The target is the bacterial ribosomal silencing factor RsfS.

Target sequence: MNVEEKAKRCAELAGDYKAEQIVLLNVQGLCSYADYFVICSGRSTRQVQGIADHIEQEMKKHGIRPLGVEGLREGHWVLMDYDDVIVHIFYEPIREIYDLEGLWIDAKTEYLSTVQG

Starting minibinder sequence: PLDPETLAEGIDQLYEFAKGAPRNPKAQMEAALFLPRMAWRIDPEDPEALRIIDEAYERFIALMEEYGNEATARFLREKRRLVQ

Co-folded model of the target and the binder:
Amino acid sequence: MNVEEKAKRCAELAGDYKAEQIVLLNVQGLCSYADYFVICSGRSTRQVQGIADHIEQEMKKHGIRPLGVEGLREGHWVLMDYDDVIVHIFYEPIREIYDLEGLWIDAKTEYLSTVQG
Amino acid sequence: PLDPETLAEGIDQLYEFAKGAPRNPKAQMEAALFLPRMAWRIDPEDPEALRIIDEAYERFIALMEEYGNEATARFLREKRRLVQ
């Protein structure tokens, strides 16, 4: 699974668990420690935790485990380090304060949504 | 712009996130990256907000030095100068 496929898989899994505002950022050449960020939101801290757990469980079935998972206990901001892909799962009000994708405004951005419109 | 109460709460959450990841330098840098973004979003004429963000830089730099994350500490020192 190449890095782009890994990032898209994480984004799809977030969507399976009803994550909102799913954004895929290609930060190659902009970030020294990752190639892709996956950014999404949950409406509650429990949903944030559930999204993270779902991603971890499903990726493990493919033999892919994170180098680290931070913030899971609080559910305010969960960071899942998949080496060249970093997954950010925010409790929605926390995401509005930080504006992570605004930090990487030069990154090629792809918006993914669970809403079938 | 971010008011001082919202700013302080957001900074405390970032600090606790970074403090809880002592052996994860990527997580530490990701948390630190939010400080200049939050500084950009304050009222530059609000002295309490300015004090809070400067104190946040000081706290984060100390934490990064404690954890041995020299790259993040240097980044924070550089960005702190831009707010002063």

All structures and binding effects described here are computed predictions, not laboratory measurements.

Q: How does the binder swap p.Lys26Gln compare with the starting design, the initial baseline?

A: It is predicted to bind more weakly. Lys26, in the binder's second helix, forms salt bridges with target Asp81 and Asp83 and hydrogen bonds to the backbones of target Tyr33 and Asp83. The variant has no reliably modelled position on the target, but losing a positive charge beside two acidic residues is a likely cause.

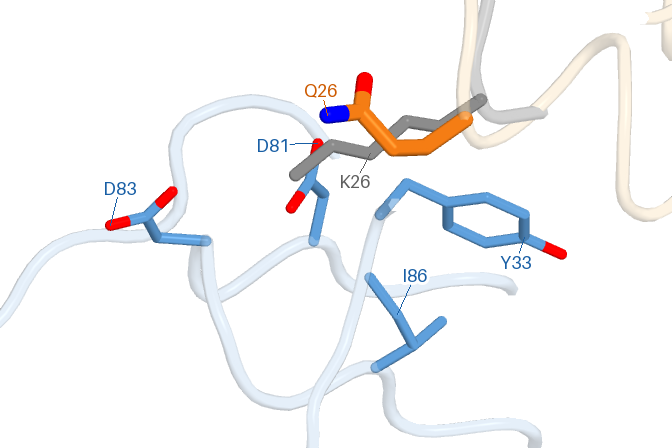
The p.Lys26Gln swap, with the old side chain in gray, the new one in orange, and target Tyr33, Asp81, Asp83 and Ile86 in blue. Only one of the repeated predictions is pictured each time, with dashes for its possible hydrogen bonds; the text counts only contacts that most of the models share.

Q: What does p.Ala27Thr do?

A: Computed binding goes down. Binder Ala27, also in the second helix, rests against target Glu70. The threonine complex is too uncertain to interpret, though a branched side chain may need more room than this spot offers.

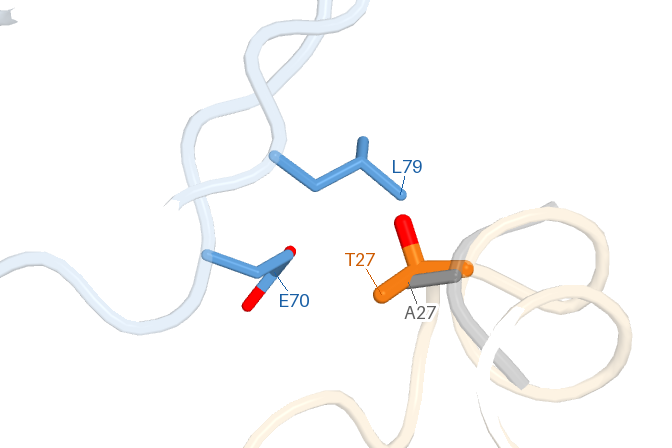
The p.Ala27Thr variant laid onto the baseline pose, beside target Glu70 and Leu79.

Q: How does p.Leu14Ala, in the first helix, fare?

A: Predicted affinity increases, and this variant becomes the baseline. Binder Leu14 lies against target Trp77 and Tyr98, whereas alanine only grazes Tyr98. Packing is also lost between binder Arg37 and target Leu103, and between binder Met38 and target Tyr98. These losses do not explain the gain; perhaps leucine crowds the aromatic rings.

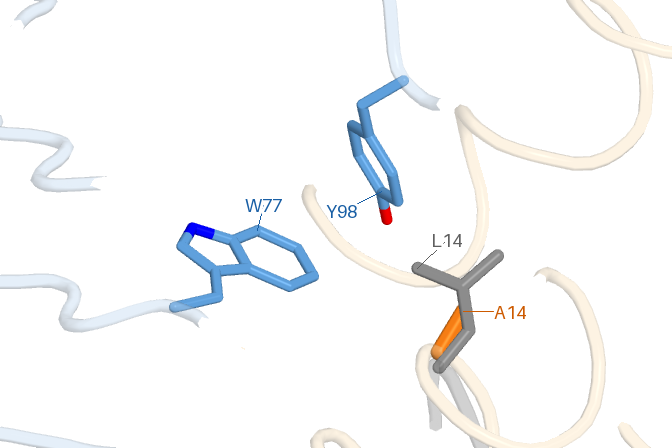
The p.Leu14Ala swap near target Trp77 and Tyr98.

Q: With Ala14 carried forward, what follows from p.Ala21Arg?

A: Predicted affinity decreases sharply. Ala21 sits in the loop between the binder's first two helices, touching target Glu70. Arginine might seem a natural partner for glutamate, yet no dependable complex emerges. Its bulk probably outweighs any charge attraction.

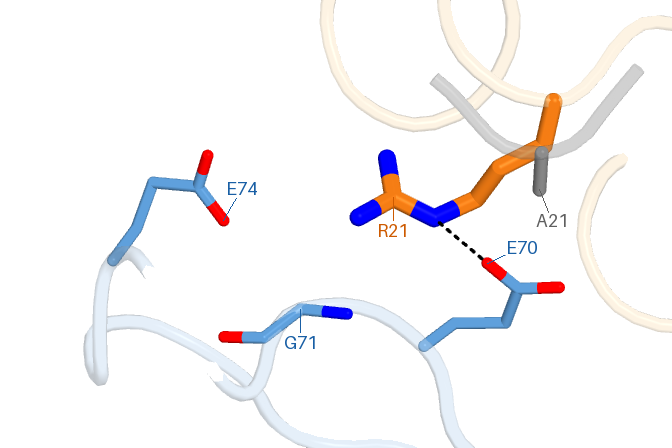
The p.Ala21Arg swap with target Glu70, Gly71 and Glu74.

Q: What is the effect of p.Lys26Arg?

A: It is expected to reduce affinity. Arginine keeps the charge that binder Lys26 offers to target Asp81 and Asp83, but the variant cannot be placed with confidence. Together with the glutamine result, this suggests that the site needs lysine's compact charged tip, and that charge alone is insufficient.

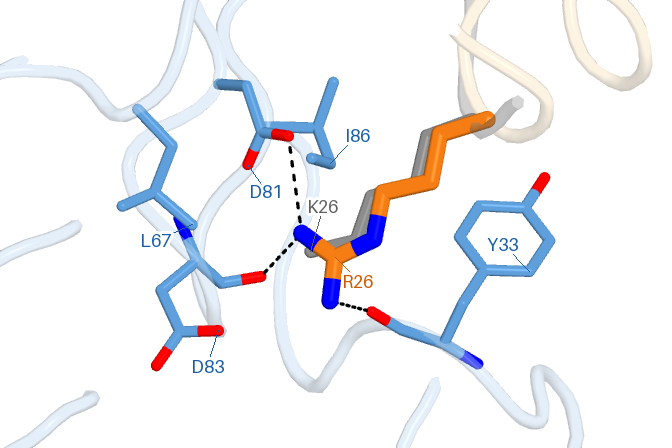
The p.Lys26Arg swap among target Tyr33, Asp81 and Asp83.

Q: How does the design respond to p.Ala31Ile?

A: The swap is predicted to be tolerated, with no clear gain, so the baseline keeps Ala31. Either residue at this second-helix position touches target Trp77. Binder Ala27 gains contact with target Leu79, and binder Met38 with target Ile97, while binder Glu30 loses its contact with Trp77. These shifts may roughly cancel.

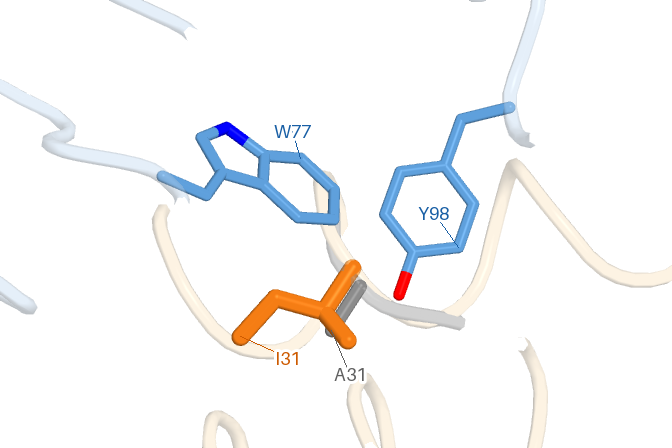
The p.Ala31Ile swap beside target Trp77 and Tyr98.

Q: What about p.Ala31Leu?

A: This variant is predicted to bind more weakly. Binder Ala31 meets target Trp77, but leucine's contacts cannot be established. Since the equally large isoleucine is tolerated, shape is a likelier cause than volume: leucine branches farther from the backbone and may meet the ring awkwardly.

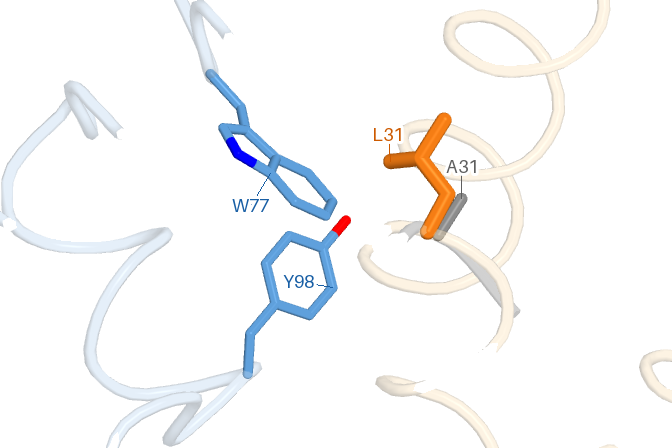
The p.Ala31Leu swap beside target Trp77 and Tyr98.

Q: What happens with p.Ala27Val?

A: Computed binding goes down steeply, leaving no trustworthy bound arrangement. Like threonine, valine branches at its first side-chain carbon. Both results suggest that the space between binder position 27 and target Glu70 suits little more than a methyl group. Such branching is also less favorable in a helix.

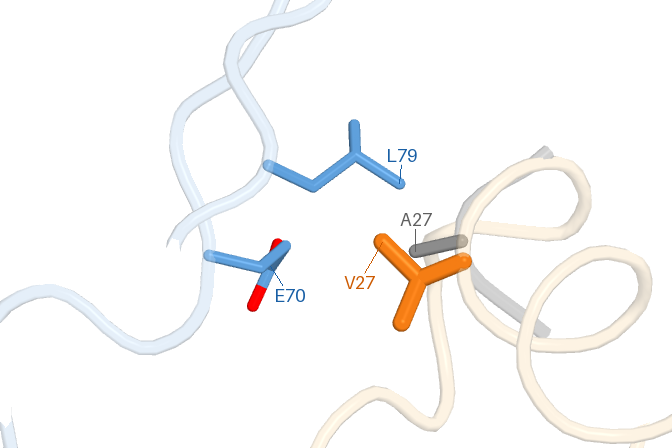
The p.Ala27Val swap near target Glu70 and Leu79.

Q: How does p.Phe17Leu compare with the baseline?

A: Predicted affinity decreases. Phe17, in the binder's first helix, spans target Glu70, Trp77 and Leu79; leucine keeps the first two but no longer reaches Leu79. Elsewhere, binder Gln13 and Ala27 pick up target His76 and Leu79, respectively, and binder Glu30 loses target Trp77. The broad aromatic ring appears to cover this surface better.

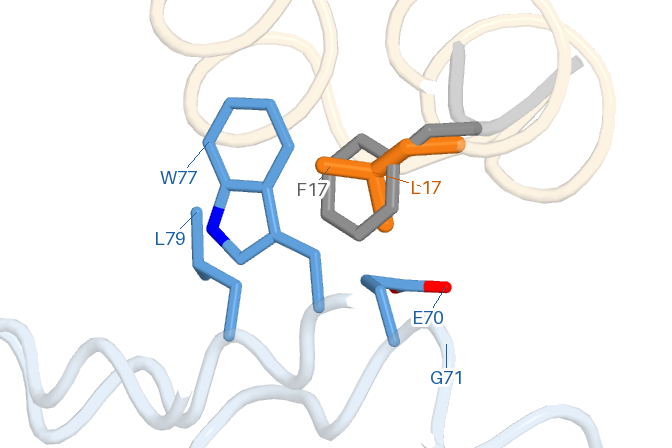
The p.Phe17Leu swap with target Glu70, Gly71, Trp77 and Leu79.

Q: What does p.Ala21Asn do?

A: It is predicted to be damaging. Binder Ala21 lies against target Glu70, and with asparagine the binding geometry becomes uncertain. The penalty is smaller than for arginine, consistent with a loop position that copes less well as side chains grow.

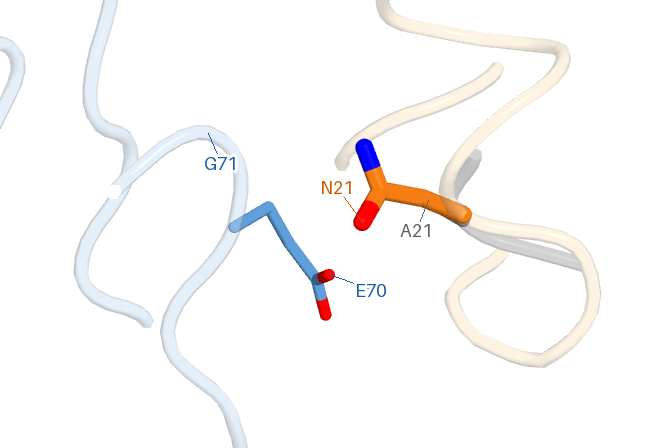
The p.Ala21Asn swap near target Glu70 and Gly71.

Q: What comes of p.Ala27Tyr + p.Glu30Trp in one step?

A: The pair is expected to reduce affinity greatly, and it yields no credible complex. Glu30, in the binder's second helix, hydrogen bonds to target Tyr33 and His88 while nestling among Phe37, Trp77 and Leu79. Tryptophan cannot accept those bonds as a carboxylate does, and tyrosine at binder position 27 probably crowds target Glu70. The step cannot apportion the loss between the swaps.

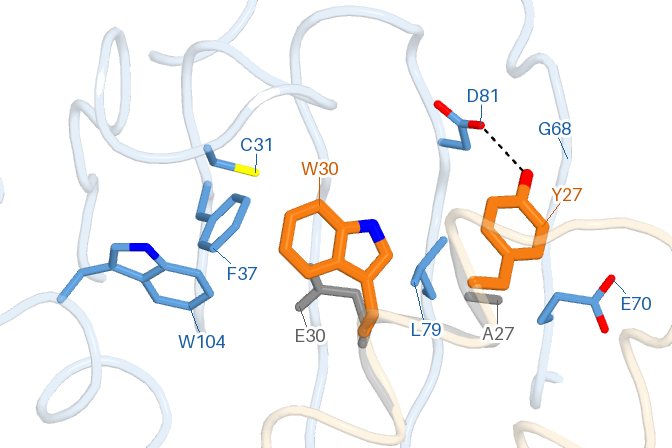
The p.Ala27Tyr + p.Glu30Trp swaps, with target residues including Phe37, Glu70, Leu79 and Asp81.

Q: How does p.Phe17Leu + p.Glu30Asp fare?

A: It is predicted to bind far more weakly, with its placement unresolved. The swap at binder position 17 is unfavorable alone, but the larger drop here suggests an added cost from Asp30. Aspartate retains the charge but is one carbon shorter, so it may fall short of target Tyr33 and His88.

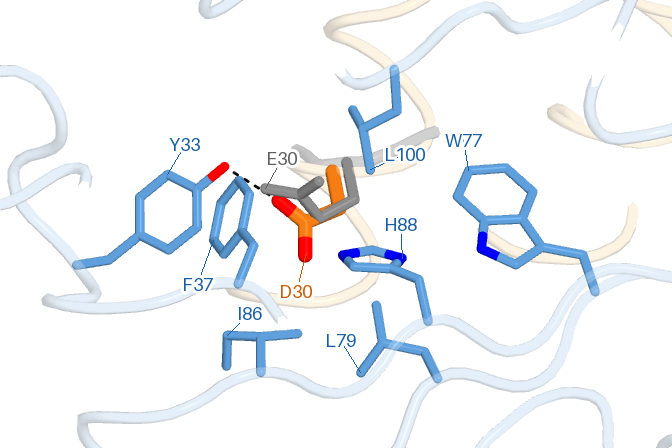
The p.Glu30Asp swap, with target residues including Tyr33, Phe37, Leu79 and His88.

Q: What is the effect of p.Met38Trp?

A: Computed binding stays about level, and the baseline retains Met38. This second-helix methionine only brushes target Ile97 and Tyr98. Tryptophan hydrogen bonds to the Ile97 backbone and leans on Tyr98, while binder Leu33 and Arg37 gain contact with target Trp104 and Leu103, respectively. The contacts do not explain why these additions bring no benefit.

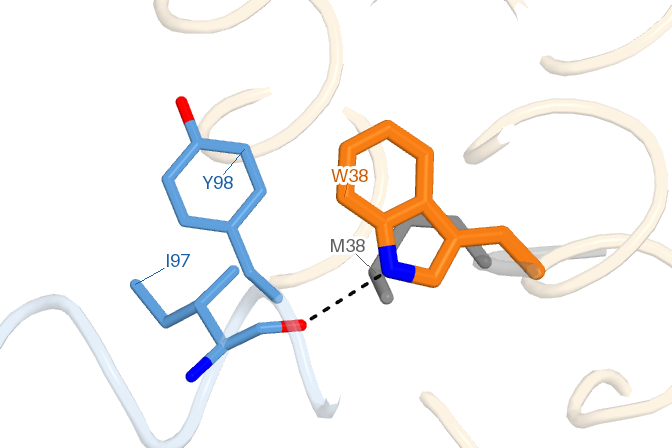
The p.Met38Trp swap beside target Ile97 and Tyr98.

Q: What happens with p.Met29Leu?

A: Predicted affinity decreases. Met29, in the binder's second helix, lies against Tyr33 in a target loop. There is no reliable model of the leucine complex, but flexible, sulfur-containing methionine may fit an aromatic ring better than a shorter, branched side chain does.

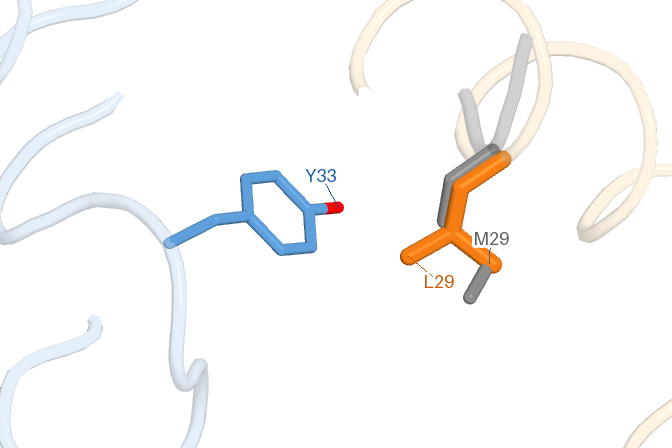
The p.Met29Leu swap next to target Tyr33.

Q: How does the design respond to p.Asn24Ser + p.Trp40Gln?

A: It is predicted to bind far more tightly, and both swaps enter the baseline. In the binder's loop, Asn24 touches and hydrogen bonds to target Glu70; serine keeps the contact without the bond. Binder position 40, in the second helix, has no lasting contact with the target as either residue. The contacts leave the gain unexplained. Serine might ease the loop's fit, or glutamine might suit the binder's own fold, but neither swap is tested alone.

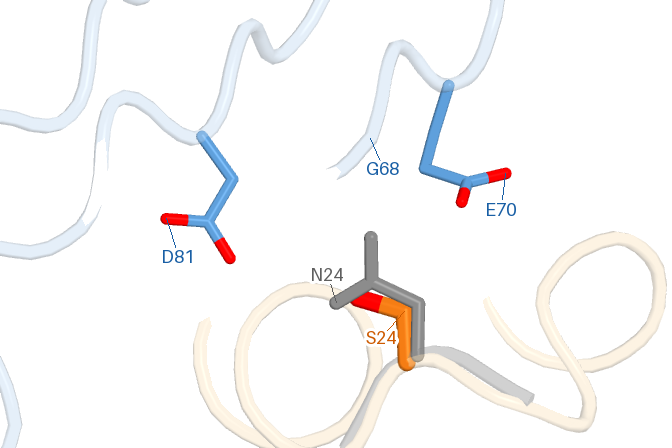
The p.Asn24Ser swap with target Gly68, Glu70 and Asp81.

Q: What follows from p.Pro22Lys + p.Pro36Ser?

A: Predicted affinity is essentially unchanged, and neither swap is kept. Binder loop position 22 makes no persistent target contact before or after. In the second helix, Ser36 just skims target Leu103, where proline has no steady partner, and binder Arg41 gains contact with target Asp99. Both swapped positions seem peripheral to the interface.

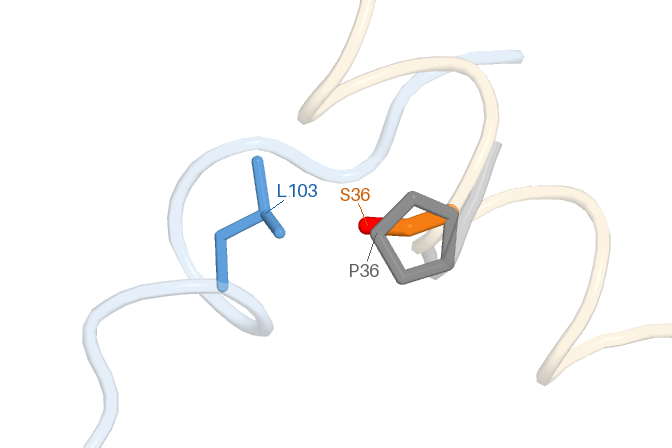
The p.Pro36Ser swap near target Leu103.

Q: What does p.Phe34Val do?

A: It is expected to enhance affinity, and it joins the baseline. Just before this step, Phe34 in the binder's second helix rests on target Tyr98. Valine touches both Tyr98 and target Trp77, although binder Glu30 loses its own contact with Trp77. A compact hydrophobic group may settle more easily against the two rings.

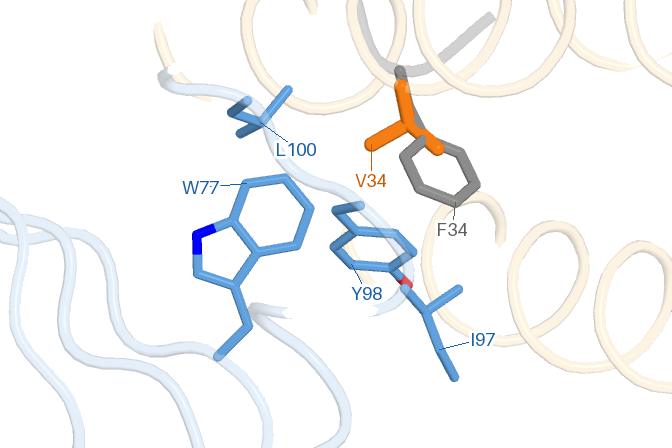
The p.Phe34Val swap with target Trp77, Ile97, Tyr98 and Leu100.

The best design in the series carries p.Leu14Ala + p.Asn24Ser + p.Phe34Val + p.Trp40Gln. Its interface is modelled with confidence, and it is predicted to bind far more tightly than the starting design.

Final minibinder sequence: PLDPETLAEGIDQAYEFAKGAPRSPKAQMEAALVLPRMAQRIDPEDPEALRIIDEAYERFIALMEEYGNEATARFLREKRRLVQ

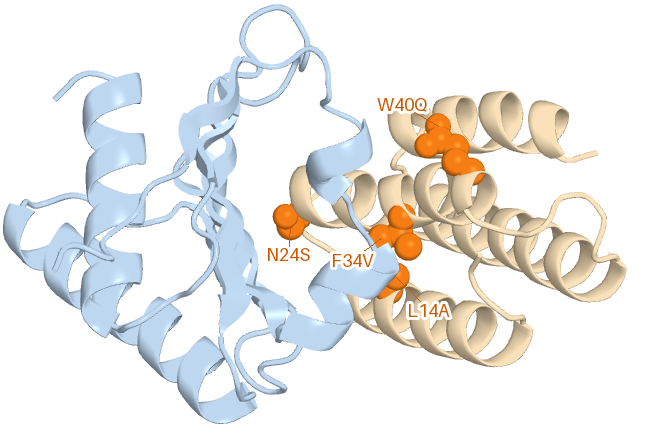
The whole final complex, with the target in pale blue, the binder in pale orange and the side chains that differ from the start as orange spheres.

Against RsfS, the predictions favor a binder with precisely fitted polar anchors. Binder Lys26 pairs with target Asp81 and Asp83, and neither glutamine nor arginine matches it. Binder Glu30 reaches target Tyr33 and His88 and appears worth keeping, although it is changed only in paired swaps. Binder Arg37 forms a salt bridge with target Asp99, and binder Arg41 hydrogen bonds to the backbones of target Glu96 and Ile97, but no step tests either arginine.

For hydrophobic contacts, the predictions favor aromatic Phe17 across target Trp77 and Leu79, flexible Met29 against target Tyr33, and compact Ala14 and Val34 by the patch formed by target Trp77 and Tyr98. Around target Glu70 they favor small binder residues: Ala21, Ala27 and Ser24, the last supported only together with Gln40. Isoleucine at binder position 31 and tryptophan at 38 are tolerated without predicted benefit. The predictions argue against bulk at binder positions 21 and 27, leucine at 14, 17, 29 or 31, and changes to the charge or reach of Lys26 and Glu30.